# Nanobody variants against an MIP18 family-like protein

The target is an MIP18 family-like domain-containing protein from the Bacteroidota/Chlorobiota group.

Target sequence: MAKIDQLNETEQDILEIIKTVPDPEVSVNIVDLGLIYEVDHNEEDKQIHVIMTLSARGCPVGDTILQHVQTVVSNMYPGFHVDVDLVWEPQWTPELITEDGRAQLDGGF

Starting nanobody, numbered sequentially along the chain: EVQLVESGGRLVRTGGSLRLSCAASGFTFNNVIMGWFRQAPGKEREVVAAILVSGGPTWHADFVKGRFTISRDNAKNTVYLQMNSLKPEDTAVYYCAASDLGRYPDGYDYWGQGTQVTVSS

Co-folded model of the target and the binder:
């Protein structure tokens, strides 16, 4: 499992693809919201594993976001088994929002 | 109306090269995954390659790695498949498909009619 700051080149590409997924409530992509914790690519086993979180439990759009991530990654890597796992540890905090994410949230208000 | 039109399929000899084109219209060519698929007679359709047209990511199936390269020209709203070192088992109808991520990313929603590639011994 590769943490977000230790991604190989293919895993960085996968993160770029996940960046196309917005949180529908704030219209900022979920990578810039700091929701993606890990991306792992295994070429030999044809597996992609994404570990992500949400800003709060009971988020009404959470299942939609997870499905959206699985769809865009699967569309880009059709020969792969794609697992998107929701975790609550470590707990998400607003400090995980990227500089670009903060700028979009501030400008959108 | 979204339209995808493939072109460039023809008869080539084993070891030859061919470039397929897929011209797209009816959507903004900036938040899209484009894919090439192929189907030989009596076989299931299989994915060949994919590209995120707004960025750098590409993907190629193992059976074509090192031989086929997907690419794009966004000024022409066109995606290409460069096919080198062709083998008879590459004989198939090749389809272009698109997933419009900006509207409703529910898989590959748009498909061309296909272009025939035939590789002779």
């Amino acid at each position: 499992m590769a943490k977000i700051d230790q991604l190989n080149e293919t895993e960085q590409d996968i993160l770029e693809i996940i960046k196309t997924v917005p949180d529908p409530e704030v219209s900022v992509n979920i990578v810039d919201l700091g929701l993606i914790y890990e991306v792992d690519h295994n070429e030999e086993d044809k597996q992609i594993h994404v570990i992500m979180t949400l800003s709060a439990r009971g988020c009404p759009v959470g299942d939609t976001i997870l499905q959206h991530v699985q769809t865009v990654v699967s569309n880009m890597y059709p020969g792969f088994h794609v697992d998107v796992d929701l975790v609550w540890e470590p707990q998400w905090t607003p400090e995980l929002i990227t500089e670009d994410g903060r700028a979009q949230l501030d400008g959108g208000f | 109306e979204v339209q995808l039109v493939e072109s460039g399929g023809r008869l080539v000899r084993t070891g030859g090269s061919l470039r397929l084109s897929c011209a797209a219209s009816g959507f903004t060519f900036n938040n899209v995954i484009m894919g090439w698929f192929r189907q030989a007679p009596g076989k299931e359709r299989e994915v060949v390659a994919a590209i995120l047209v707004s960025g750098g990511p590409t993907w190629h199936a193992d059976f074509v790695k090192g031989r086929f390269t997907i690419s794009r020209d966004n000024a022409k709203n066109t995606v290409y498949l460069q096919m080198n070192s062709l083998k008879p088992e590459d004989t198939a109808v090749y389809y272009c498909a698109a997933s419009d991520l900006g509207r409703y990313p529910d898989g590959y929603d748009y498909w061309g009619q296909g272009t025939q590639v035939t590789v002779s011994s």

All structures and effects on binding described here are computed predictions that have not been tested in the lab.

## 1. What does P57M/P105T do to the starting design?

The mutant scores far below the start, which remains the incumbent, the best design so far. In the starting nanobody, P57 in the CDR2 loop rests against target residues D13, E16 and I17, while P105 in CDR3 meets target H68. The mutant cannot be placed reliably on the target, so there are no new contacts to compare. Losing the rigid prolines may loosen the loops, but neither substitution can be blamed alone.

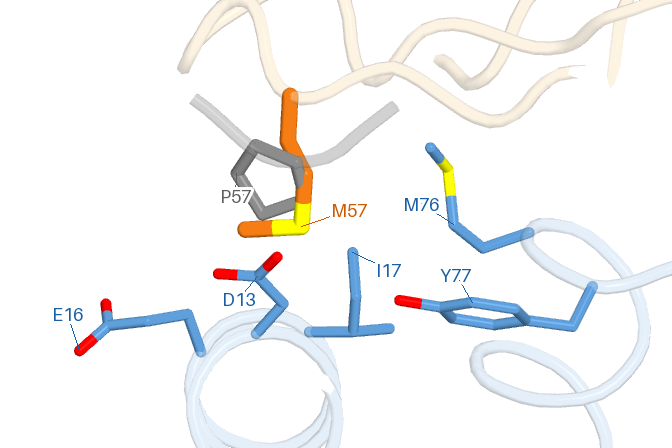
P57M near target D13, E16 and I17, with the old side chain gray, the new one orange and target residues blue. Throughout, dashed lines are the polar contacts of just the one model drawn; the text follows the consensus of the predictions, so the two can differ.

## 2. How does L101M/Y108W fare?

It scores below the incumbent. In CDR3, M101 keeps leucine's contacts with target T20 and V72 and adds a backbone hydrogen bond to H68. Binder W108 lies against target N75 but loses the hydrogen bond that tyrosine makes to its backbone. That loss may outweigh the gains, which include binder W59 meeting target M76.

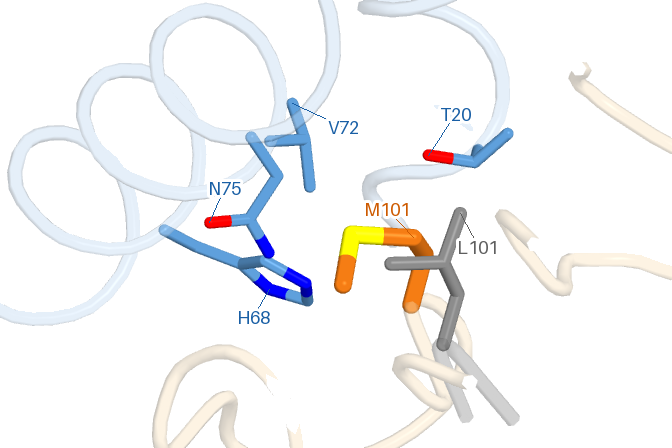
L101M beside target T20, H68, V72 and N75.

## 3. What happens with P105F/D106T?

The mutant scores about level with the incumbent. Binder F105 gives up proline's contact with target H68 and only grazes T71. Next door, D106 has no lasting contact, and its replacement merely brushes target T71 and N75. The contact between proline and H68 therefore looks dispensable.

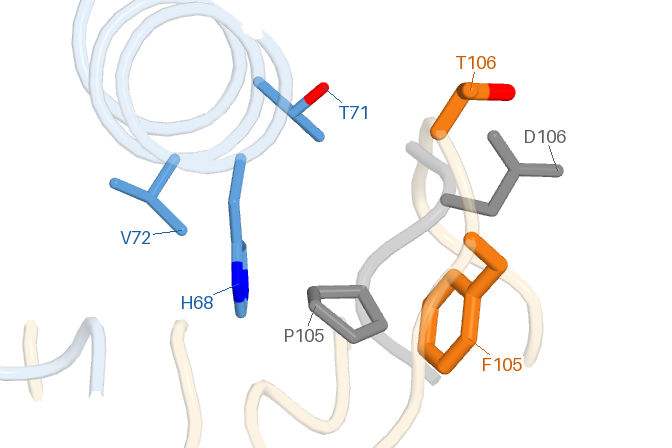
P105F/D106T with target H68, T71 and V72.

## 4. Where does I51F/P105H land?

It scores far below the incumbent, and the model finds no dependable binding arrangement. Beforehand, I51 in CDR2 only skims target M76, while binder P105 rests on target H68. A bulky phenylalanine might disturb the nanobody's own packing beneath CDR2, but the contacts cannot establish a cause.

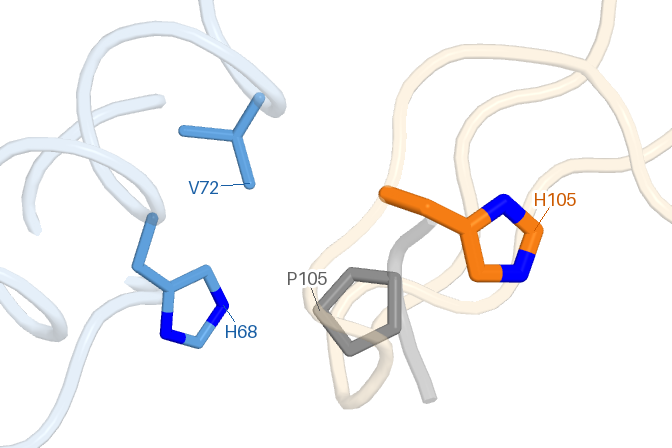
P105H near target H68 and V72, with the mutant overlaid on the incumbent's pose.

## 5. And L101E/P105H?

This pair scores roughly the same as the incumbent. Binder E101 loses leucine's contact with target T20 but keeps V72, and it hydrogen-bonds to N75 and, through its backbone, to H68. Binder H105 leaves H68, while binder Y104 and N31 take up target H68 and T20, respectively. Since histidine is tolerated here, I51F becomes the likelier cause of the previous drop.

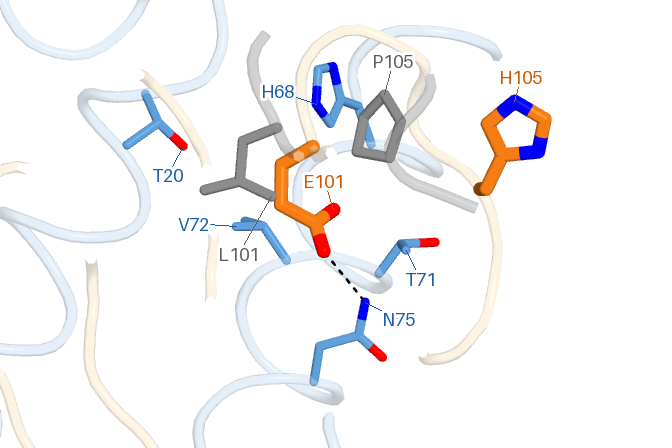
L101E/P105H among target T20, H68, T71, V72 and N75.

## 6. What does P105A do on its own?

It scores on a par with the incumbent. Alanine loses the contact with target H68 and sits just within reach of T71 and N75, while the backbone of binder G107 gains a hydrogen bond to N75. This single substitution is the clearest sign that the loop can do without proline's ring.

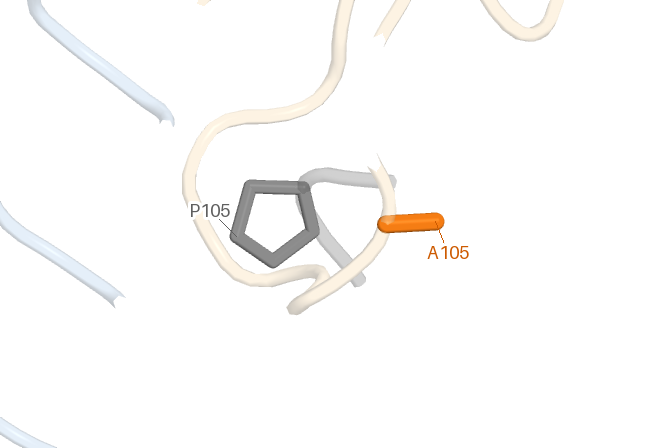
P105A with the old binder overlaid on the new pose and no target residue near enough to draw.

## 7. How does I33L/P105E compare?

The mutant roughly ties the incumbent. In CDR1, leucine covers target N75 and M76 as isoleucine does, while binder E105 trades target H68 for a glancing contact with T71. Changes elsewhere may cancel out. Binder N31 gains target T20, and L101 and Y104 engage H68, but binder A50 loses its packing against M76 and Y108 its hydrogen bond to N75.

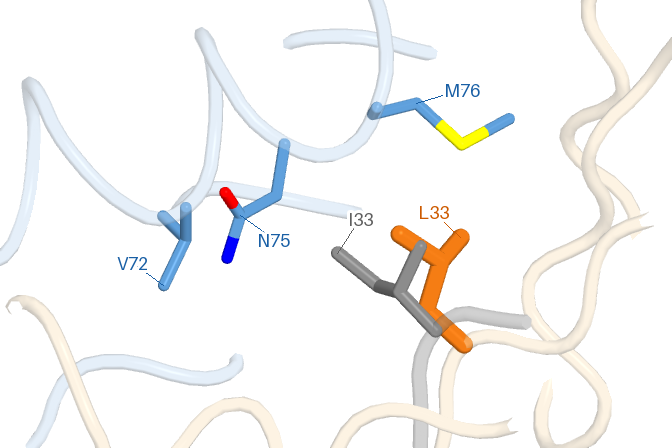
I33L beside target V72, N75 and M76.

## 8. What comes of T58M/G107T?

It scores about even with the incumbent. Before and after, binder position 58 only grazes target M76, and position 107 only grazes N75. Both side chains grow without making substantial new contact, which probably explains the flat result.

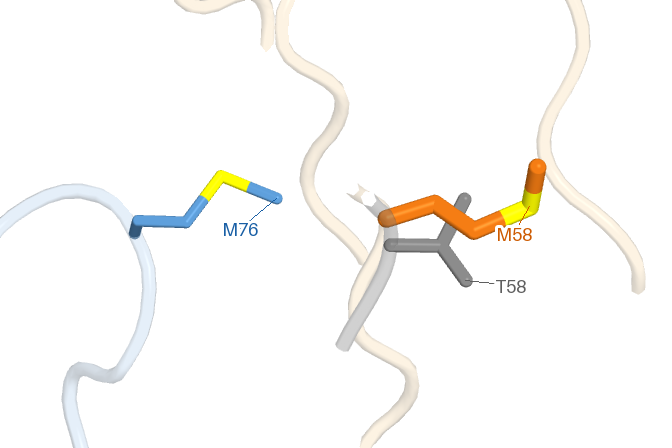
T58M near target M76.

## 9. What is the effect of I33N/P105Q?

The mutant scores far below the incumbent and has no trustworthy modeled pose. Binder I33 originally lies against target N75 and M76, and P105 against H68. Position 105 has accepted varied replacements, so suspicion falls on I33N, although it is not tested alone. Polar asparagine is plausibly a poorer neighbor for the target's methionine than isoleucine or leucine.

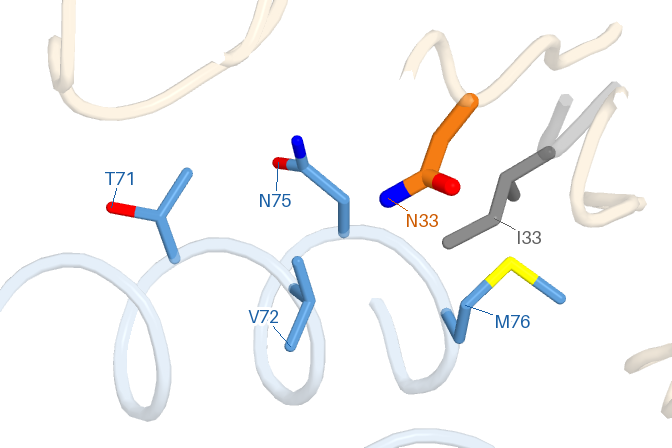
I33N with target T71, V72, N75 and M76.

## 10. How does P57I/Y104L fare?

It scores above the incumbent and takes its place, so both substitutions carry forward. Binder I57 keeps target D13 and I17 but lets go of E16, and nearby W59 gains target M76. Neither tyrosine nor leucine at binder position 104 holds a lasting contact. Branched, hydrophobic isoleucine may suit the helix surface around I17, though an indirect contribution from Y104L remains possible.

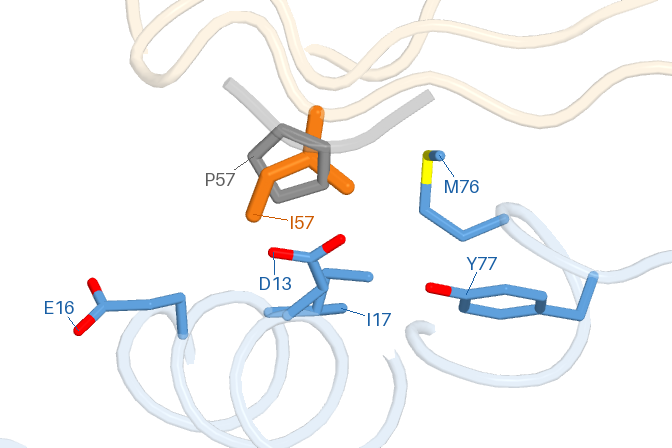
P57I among target D13, E16, I17, M76 and Y77.

## 11. What happens with N31G/I57L?

This mutant scores far below the new incumbent. Binder G31 loses a faint contact with target T20, L57 still meets D13 and I17, and binder I33 slips off target N75. These small changes do not explain so large a drop. Glycine may make CDR1 too flexible, or leucine's different branching may fit less well.

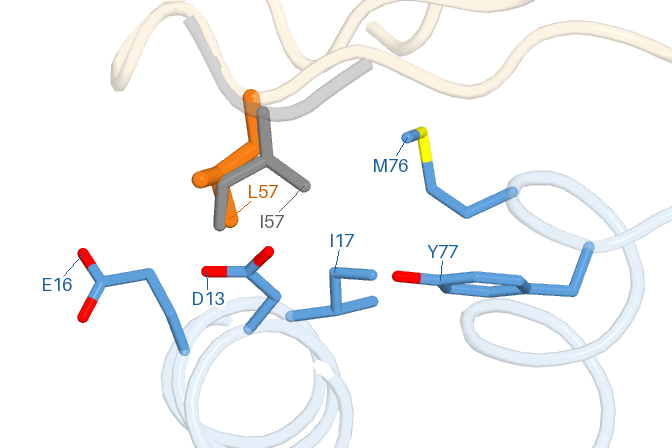
I57L among target D13, E16, I17, M76 and Y77.

## 12. Where does N31Q/S99Q land?

It scores below the incumbent. In CDR3, Q99 keeps serine's hydrogen bond to target N75 and also lies against that residue, while binder L52 gains target M76. However, binder Q31 loses the light touch on T20, and I33 again loses N75. The longer side chain at 99 may displace an existing contact, but either substitution could carry the cost.

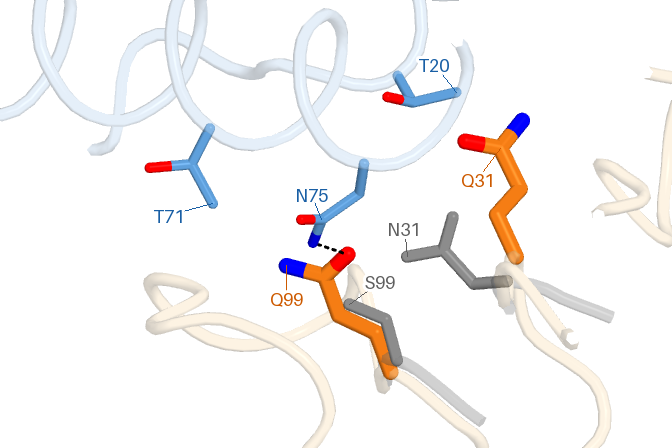
N31Q/S99Q with target T20, T71 and N75.

## 13. What does L52S/G107Y do?

The pair scores below the incumbent. Binder L52 covers target I17 and T20, whereas the small, polar serine meets M76 instead. Binder Y107 loses glycine's backbone hydrogen bond to target N75, and W59 comes away from M76. Both the reduced hydrophobic cover and the missing bond are plausible costs.

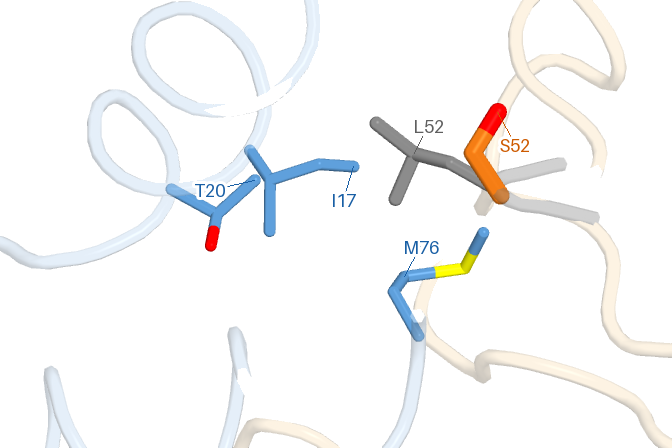
L52S beside target I17, T20 and M76.

## 14. What about S99F alone?

It scores much the same as the incumbent. Phenylalanine exchanges serine's hydrogen bond to target N75 for packing across T71, V72 and N75, while binder I33 loses N75. The site evidently has room for a large nonpolar group, though gains and losses seem to balance.

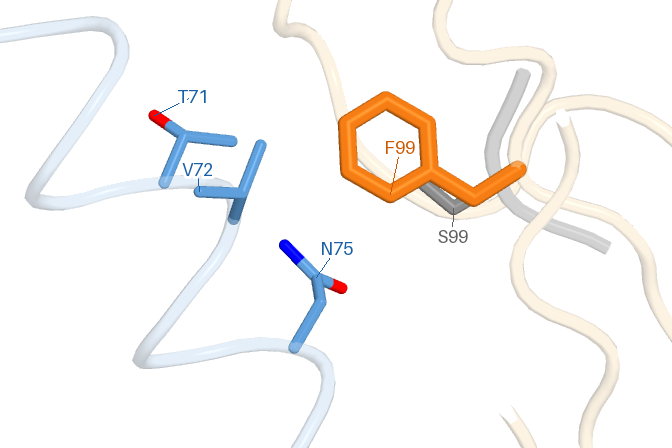
S99F next to target T71, V72 and N75.

## 15. How does G55S compare?

It scores above the incumbent and is carried forward. Glycine at this CDR2 position has no persistent target contact, while serine just reaches E16. The gain belongs to this substitution, but so slight a contact hardly explains it. Serine may restrain the loop or give the glutamate a polar neighbor.

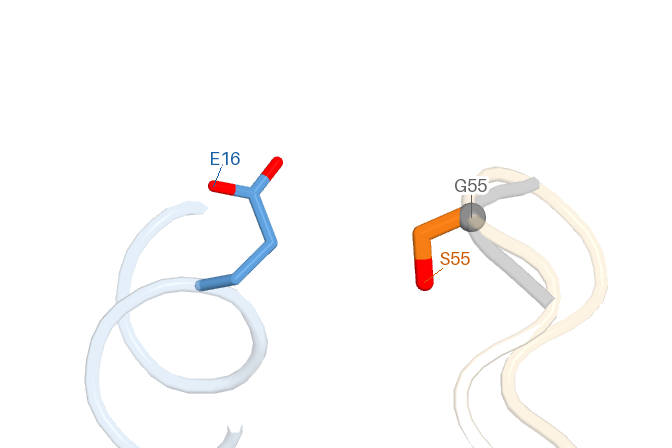
G55S near target E16.

## 16. What comes of S99L/P105S?

The mutant scores above the incumbent and replaces it. Binder L99 rests against target N75 where serine made a hydrogen bond, and position 105, already peripheral, now only brushes T71. Binder L52 gains target M76, and framework K65 recovers the salt bridge to target E43 seen at the start. Meanwhile, binder A50 loosens from M76, and Y108 loses its packing and hydrogen bond at N75. Those hydrogen bonds appear replaceable, but neither substitution can claim the gain alone.

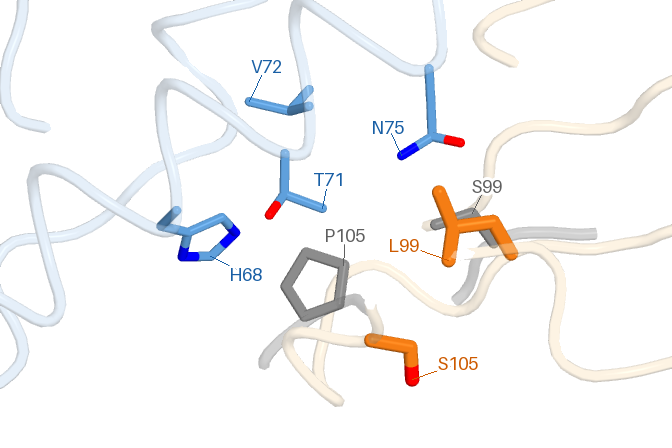
S99L/P105S with target H68, T71, V72 and N75.

## 17. What is the effect of A50T/L52V?

It scores below the incumbent. Binder T50 turns a faint contact with target M76 into packing and a hydrogen bond to its backbone, but the shorter V52 loses T20. Elsewhere, binder L104 gains target Q67 and Y108 bonds to N75 again, while W59 loses M76 and the K65 salt bridge disappears. As with L52S, shortening position 52 accompanies a drop, suggesting that leucine's reach matters.

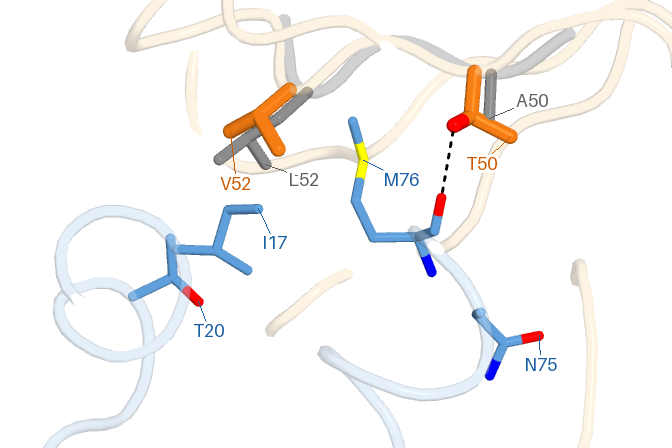
A50T/L52V beside target I17, T20, N75 and M76.

## 18. How does L101A/D106G fare?

It scores above the incumbent, and both substitutions are kept. Binder A101 gives up target V72, retains its T20 packing and backbone hydrogen bond to H68, and adds a backbone bond to T20. G106 loses aspartate's faint contacts with target Q67 and N75. Binder N31, A50 and L104 settle against target T20, M76 and Q67, respectively, although L52 leaves M76. A smaller side chain and a flexible glycine may together let CDR3 seat better.

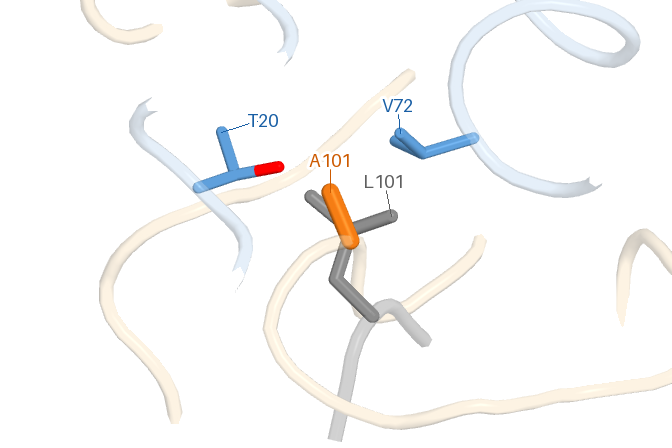
L101A beside target T20 and V72.

## What does this target want from a binder?

The best design overall is mutant 18, which carries G55S/P57I/S99L/L101A/Y104L/P105S/D106G. It scores far above the start, and its interface is predicted with confidence.

Final sequence: EVQLVESGGRLVRTGGSLRLSCAASGFTFNNVIMGWFRQAPGKEREVVAAILVSSGITWHADFVKGRFTISRDNAKNTVYLQMNSLKPEDTAVYYCAALDAGRLSGGYDYWGQGTQVTVSS

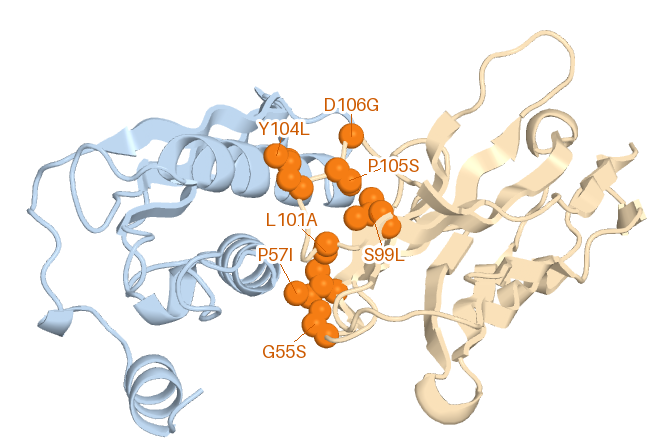
The final complex, with the target pale blue, the binder pale orange and side chains that differ from the start as orange spheres.

The predictions favor hydrophobic cover over neighboring target patches. Binder I33, V47, A50, W59 and L99 cover the target from N75 to P78. Binder L52 and I57 lie along the helix bearing D13, E16, I17 and T20, with serine preferred to glycine at nearby position 55. Framework D62 and K65 add salt bridges to target K46 and E43, although D62 also sits near the like-charged E43.

In CDR3, the predictions favor the small A101 and G106 as a pair. The loop hydrogen-bonds through its backbone, from A101 to target T20 and H68 and from R103 to H68, while nonpolar L104 rests on Q67, H68 and T71. Position 105 accepts varied side chains.

The models argue against a polar residue at 33, an aromatic at 51, a shorter side chain at 52, methionine or leucine at 57, and replacing N31, which ends up against target T20. Each warning comes from paired substitutions and is therefore tentative. An added hydrogen bond does not by itself promise better predicted binding, so check what the rest of the interface gives up for it.